The target was a 4Fe-4S domain-containing protein, or possibly a single domain of it.

Target sequence: MEIKEVLPCIADPKKLRVIGRVDGNFPAVMPYLARLIPNASYNEKRGWISFKKGQRIITIHEDGFVAMTQIKDEDEAKSILGEIEQKAQEAWEKRNKIDLSKPLEKTVVSPFDVYNYLPKTNCKRCGEQTCMAFAVKLLNGEVDIKACKPLFEDKKYEGLRETLIGMLVAAGYDLEL

Its site combined a hydrophobic patch on helices (Pro111, Phe112, Tyr115, Met132, Ala133 and Val136) with a polar rim that included Asn122, Glu128, Gln129, Thr130, Asn140 and Glu142. The binder, a 69-residue minibinder, faced it with helix 1, helix 4 and a loop.

Starting design: NRREEMRQEFINFLKNDMGDEWETALDRMQKADYDGFVAVFEEFGWDKEKDRQALQWLWKFFKKYVKNQ

Backbone model:
């Protein structure tokens, strides 16, 4: 595994965003790897796996790149990359014992899960007073995800948008995109 | 542990929403009933009628994971 990029998190500048790369049988390992990670979202068409590890959101791409947020330091990033690399190897070795016809279990999504992938600017462009109010209503089906205009219009939020959409689709939400 | 993870998630939210005043705001919430809890958020631009669902959810979360025992 290899760290490729380290940047401060927007929401908490004491934390890091890290992009790394893991070795393995990518992309073929992806459906097997997704089934070994608890509560993972798997978007087969777009080629990613997303999951929570504590407060961290981790996205594994089909080319072996891994995006991570809320990372304490580079040592934590290396530890997580190593775990993913080991799970990818295990998933490949055990692939004949993993039933791909069984759908992944739905994960429960909380308002904080949504909030963490919103801009957190409270800009009110969605018609809500706060991003947290938007998050609650989004999960209740009262607002459209596209109502958060910055999330769709501003390139700097592209990573947040892709992760939020993947998480909600994997949890069974029907998004109009 | 799980309680501490949930407490930290609430704190991270306060840091995002209330900035440097988050610690003082949290201290006030510890001593408040629901109305006092809402009053803290109103000082940061929240509206108790329009944001009712979010405030009620946050209060339940706070009582369960964040409020001192």

Each mutant was made from the current lead, the best design up to that point, and compared with it. All structures and binding effects described here came from computation rather than experiment.

## Mutant 1: Leu58His

Leu58His, in helix 4, made the binder far less likely to bind, by the model. Leucine had rested against the target's Phe112 and Met132, whereas the mutant could not be placed reliably on the target. A polar imidazole was probably a poor match for those nonpolar neighbours.

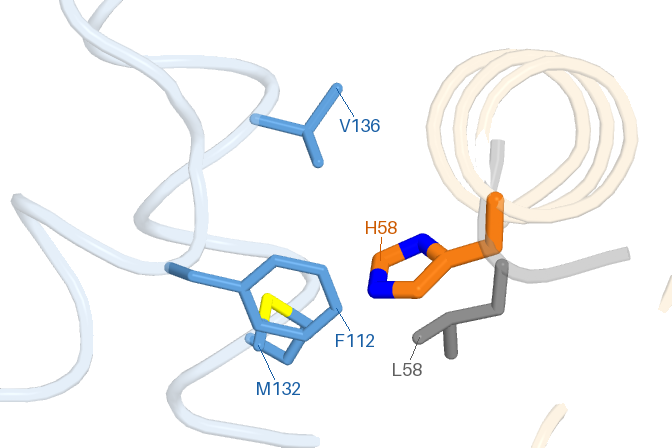
Leu58His beside target Phe112, Met132 and Val136, with the old side chain in gray, the new one in orange and target residues in blue. These views use one predicted model apiece and draw its polar contacts as dashes; the description keeps to bonds found in a majority of the models.

## Mutant 2: Gln53Glu

With Gln53Glu, also in helix 4, the predicted likelihood of binding was about unchanged. Glutamine had hydrogen-bonded to the target's Asn140 and Glu142. Glutamate gave up those bonds and put a negative charge near Glu142, so the lack of a penalty suggested that this edge contributed little. The starting design remained the lead.

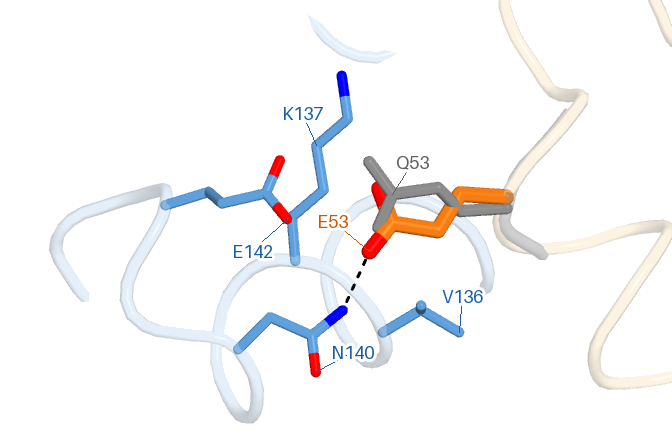
Gln53Glu with target Val136, Lys137, Asn140 and Glu142.

## Mutant 3: Trp46Phe

The loop mutation Trp46Phe gave a design that the model judged more likely to bind, and it became the current lead. Both rings lay against the target's Thr130 and Met132. Elsewhere, binder Asp17 gained a hydrogen bond to target Tyr115, while binder Asp51 came near the like-charged target Glu128. The smaller ring may have let the binder settle more comfortably.

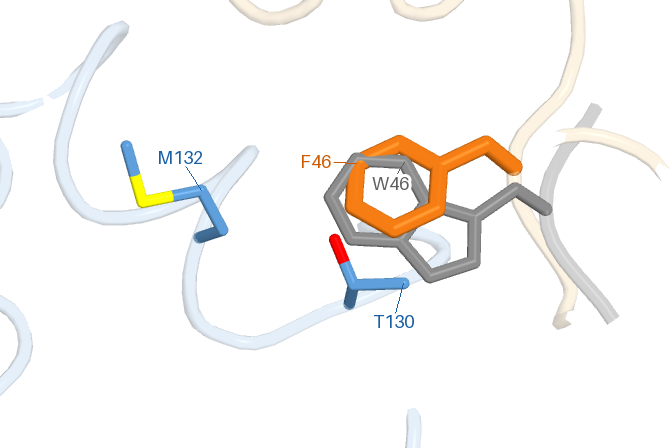
Trp46Phe with target Thr130 and Met132.

## Mutant 4: Asp51Tyr

The model rated the loop mutant Asp51Tyr far less likely to bind. Aspartate had touched the target's Gln129 and sat near Glu128. Tyrosine removed that charge repulsion, hydrogen-bonded to Glu128 and the Gln129 backbone, and reached Ala133 and Lys137. However, binder Phe46 and Trp57 both lost contact with target Met132, suggesting that the bulky ring gained its rim contacts at the expense of the hydrophobic centre.

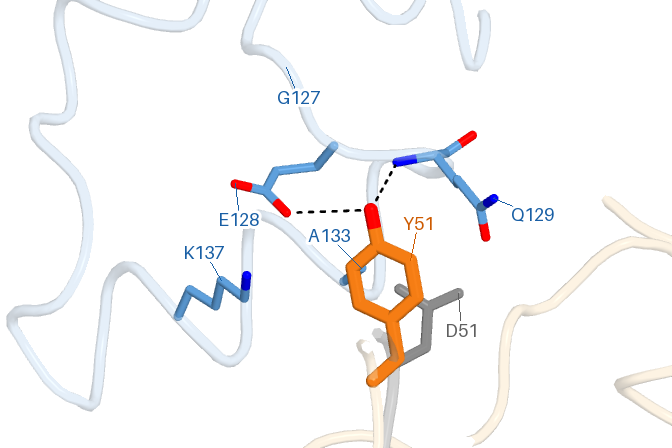
Asp51Tyr with target Glu128, Gln129, Ala133 and Lys137.

## Mutant 5: Phe10His

Phe10His, in helix 1, left binding much less likely in the model. Phenylalanine had pressed against the target's Phe112, and with histidine no dependable arrangement of the complex emerged. Both side chains are aromatic, so the position appeared to need hydrophobic character more than just a flat ring.

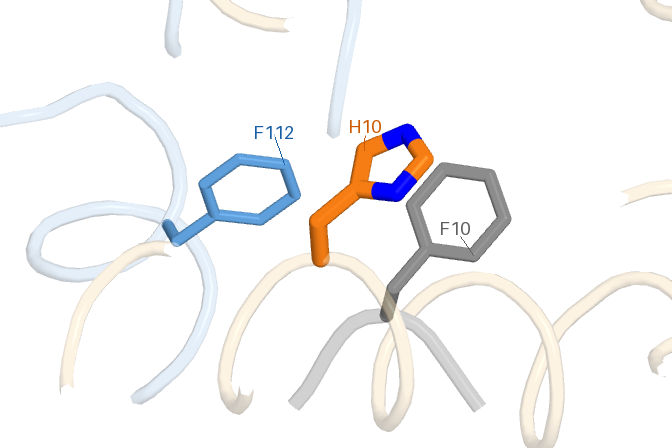
Phe10His with target Phe112.

## Mutant 6: Lys50Arg

Lys50Arg, in the loop, made no appreciable difference to predicted binding and was not kept. Lysine had only grazed the target's Lys137. Arginine leaned on target Gln129, but binder Asp51 lost its own contact with that residue, so the exchange may simply have balanced out.

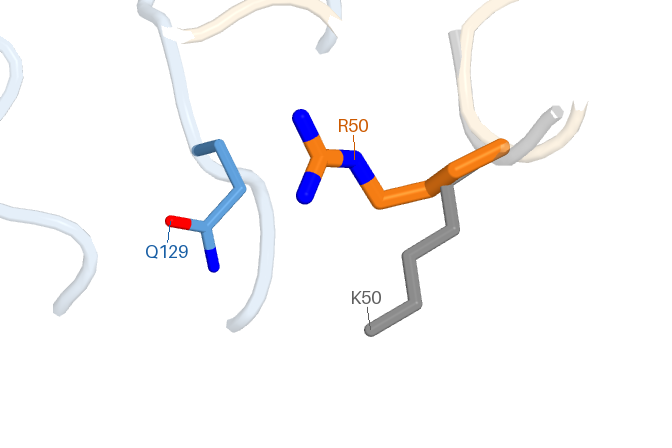
Lys50Arg with target Gln129.

## Mutant 7: Gln53Tyr

A binder carrying Gln53Tyr was less likely to bind, by the model. The glutamine's hydrogen bonds to target Asn140 and Glu142 gave way to glancing contact with Val136 and Glu142. Because glutamate had shed the same bonds without cost, the more plausible cause was a large, rigid ring that fitted this edge poorly.

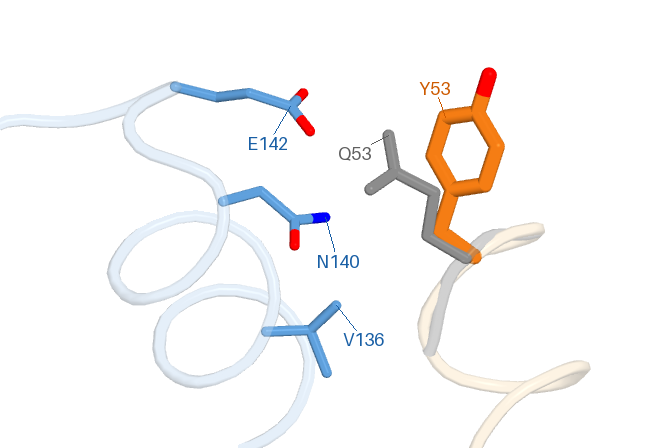
Gln53Tyr with target Val136, Asn140 and Glu142.

## Mutant 8: Phe13Glu

The modelled chance of binding fell steeply with Phe13Glu in helix 1. Phenylalanine had nestled among the target's Phe112, Tyr115 and Met132, but the mutant found no convincing position on the target. The mutation presumably both removed nonpolar surface and put a charge where burying it would be costly.

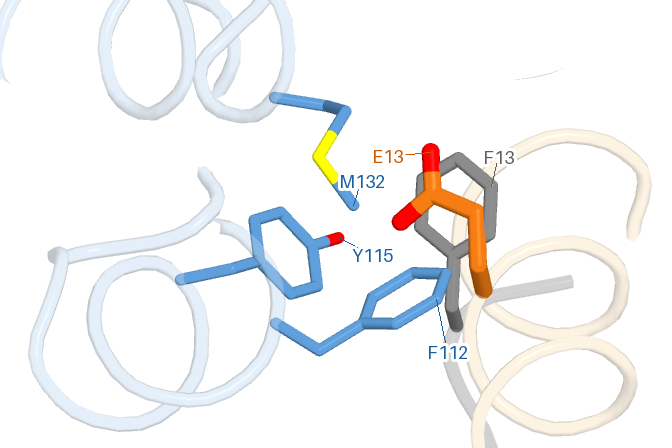
Phe13Glu with target Phe112, Tyr115 and Met132.

## Mutant 9: Ala54Ile

Ala54Ile, in helix 4, lowered the predicted likelihood of binding. Alanine had met the target's Val136 in the current lead, and isoleucine extended to Pro111 and Met132 as well. Meanwhile, binder Trp57 and Leu58 lost their contacts with Met132, and binder Asp51 left target Gln129. The branched side chain seemed to act as a wedge, displacing neighbours that already fitted.

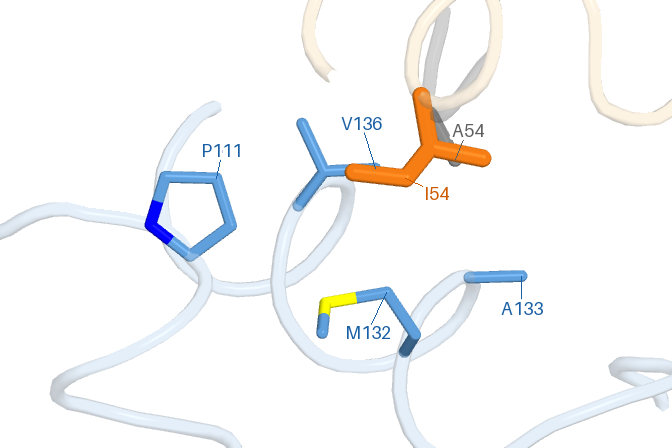
Ala54Ile with target Pro111, Met132, Ala133 and Val136.

## Mutant 10: Trp57Asp

Trp57Asp, in helix 4, was far less likely to bind according to the model. The indole had covered the target's Pro111, Phe112 and Met132, whereas aspartate merely brushed Pro111 and Val136. Binder Glu9 also lost its contacts with target Phe112 and Asn116, and binder Gln53 its hydrogen bond to Asn140. A short, charged side chain probably left the patch uncovered and loosened the surrounding interface.

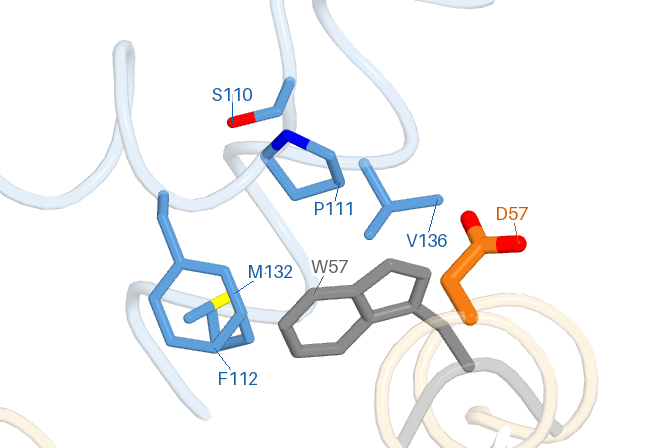
Trp57Asp with target Pro111, Phe112, Met132 and Val136.

## Mutant 11: Phe61Ile

By the model, Phe61Ile in helix 4 was about as likely to bind as the current lead, which was retained. Isoleucine kept the contact with target Phe112. Binder Met6 also reached Phe112, while binder Trp57 lost touch with target Met132. An aromatic ring thus seemed unnecessary here, and losing a Met132 contact did not always bring a penalty.

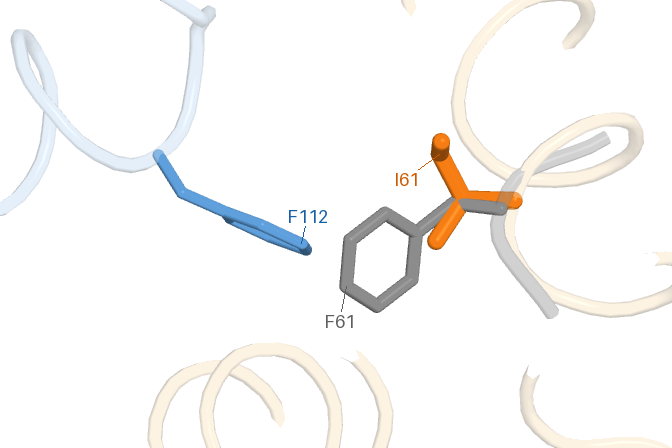
Phe61Ile with target Phe112.

## Mutant 12: Phe61His

Phe61His left the computed prospect of binding essentially level and was not adopted. Histidine lay against the target's Phe112, as phenylalanine had. Its tolerance here, unlike at binder positions 10 and 58, suggested that position 61 occupied a more forgiving margin of the patch.

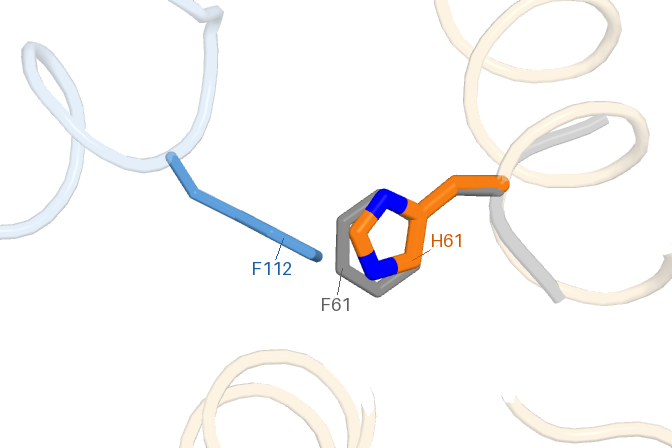
Phe61His with target Phe112.

## Mutant 13: Arg2Met

Arg2Met, near the start of helix 1, made binding neither more nor less likely in the model, and the lead stood. Neither side chain made sustained contact with the target, which probably explained why removing the charge mattered so little.

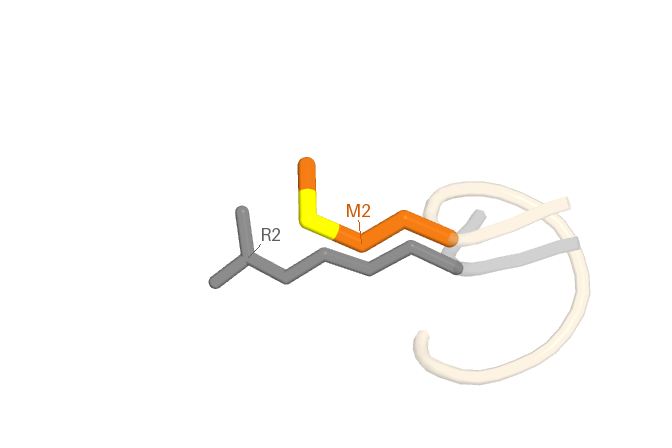
Arg2Met, with no target residue close enough to be drawn.

## Mutant 14: Phe46Thr

Predicted binding held roughly steady with the loop mutation Phe46Thr, so phenylalanine stayed. The ring had contacted the target's Thr130 and Met132, while threonine only skimmed Thr130. Those ring contacts therefore appeared dispensable, and the earlier gain from Trp46Phe may have come mainly from removing tryptophan's bulk.

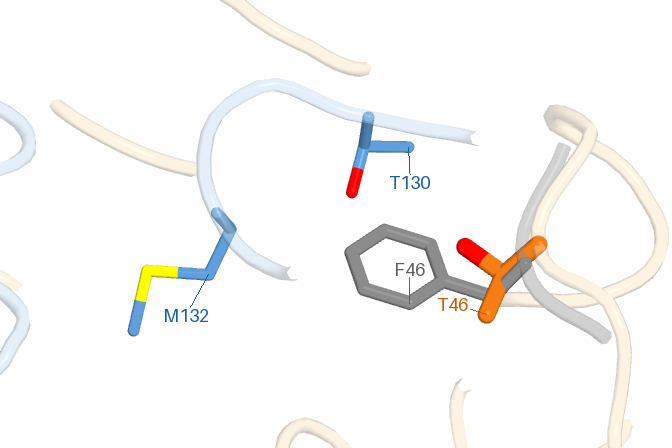
Phe46Thr with target Thr130 and Met132.

## Mutant 15: Asp17Leu

The model found Asp17Leu, in helix 1, about as likely to bind as the current lead, and it was not carried forward. Aspartate's hydrogen bonds to target Tyr115 and Asn122 were replaced by a faint contact with Asn122, and binder Glu9 and Asn16 also lost hydrogen bonds. In possible compensation, binder Gly45, Asp47 and Lys50 engaged target Gln129, and binder Asp51 moved away from target Glu128.

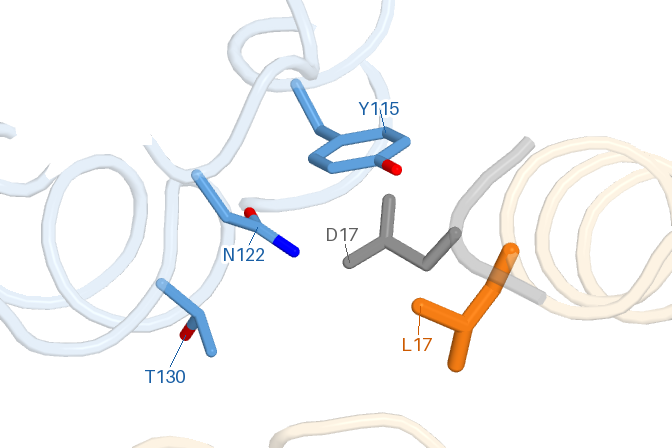
Asp17Leu with target Tyr115, Asn122 and Thr130.

## Mutant 16: Asp17Glu

Asp17Glu made the design more likely to bind, by the model, and became the current lead. Glutamate preserved the hydrogen bonds to target Tyr115 and Asn122, and its longer chain also lay against Tyr115. Binder Asn16 lost a hydrogen bond to the target's Lys120 backbone, and binder Phe46 lost contact with Met132. The loop again engaged Gln129 and escaped the repulsion from Glu128. Since leucine had produced that same loop shift without benefit, the gain probably depended on glutamate's combination of reach and hydrogen bonding.

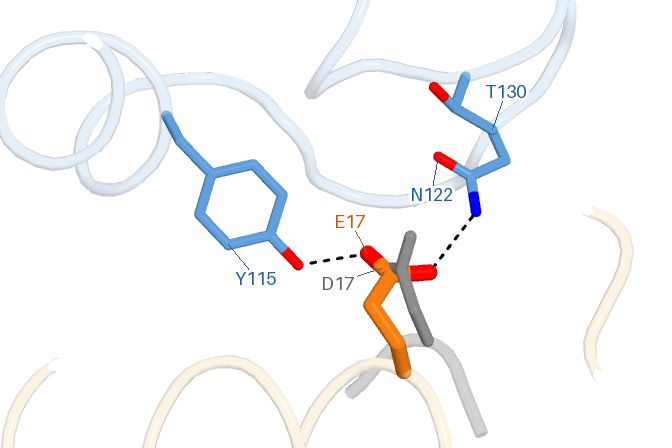
Asp17Glu with target Tyr115, Asn122 and Thr130.

## Final design and the target's preferences

The best design carried Trp46Phe and Asp17Glu. By the model, it was far more likely to bind than the starting design, and its interface was predicted with confidence.

Final design: NRREEMRQEFINFLKNEMGDEWETALDRMQKADYDGFVAVFEEFGFDKEKDRQALQWLWKFFKKYVKNQ

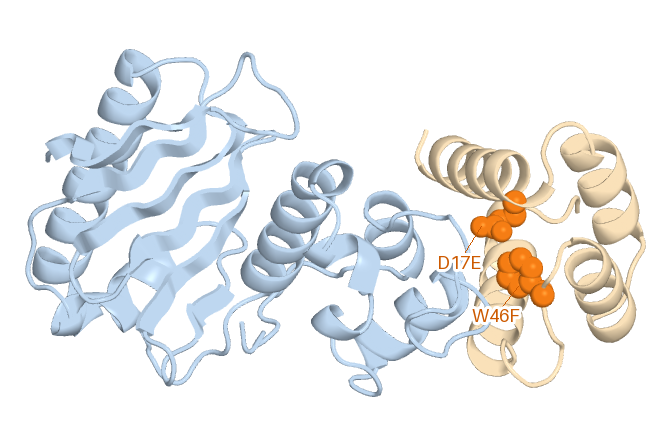
The final complex, with the target in pale blue, the binder in pale orange and the mutated side chains Glu17 and Phe46 as orange spheres.

The predictions favored a hydrophobic core of binder Phe10, Phe13, Trp57 and Leu58 over the target's Phe112 and its neighbours Pro111, Tyr115 and Met132. Each polar or charged replacement tried at these positions was heavily penalized. Beside that core, they preferred a small alanine to isoleucine at binder position 54, and phenylalanine to tryptophan at 46, where threonine did about as well as phenylalanine.

At the rim, they favored glutamate at binder position 17, long enough to lie against target Tyr115 while hydrogen-bonding to it and Asn122. Binder positions 2, 50 and 61 tolerated the changes tried, and position 53 accepted glutamine or glutamate. The changes to avoid, by the model, were polarity in the core and added bulk at positions 51, 53 and 54, even where a larger side chain made new contacts of its own.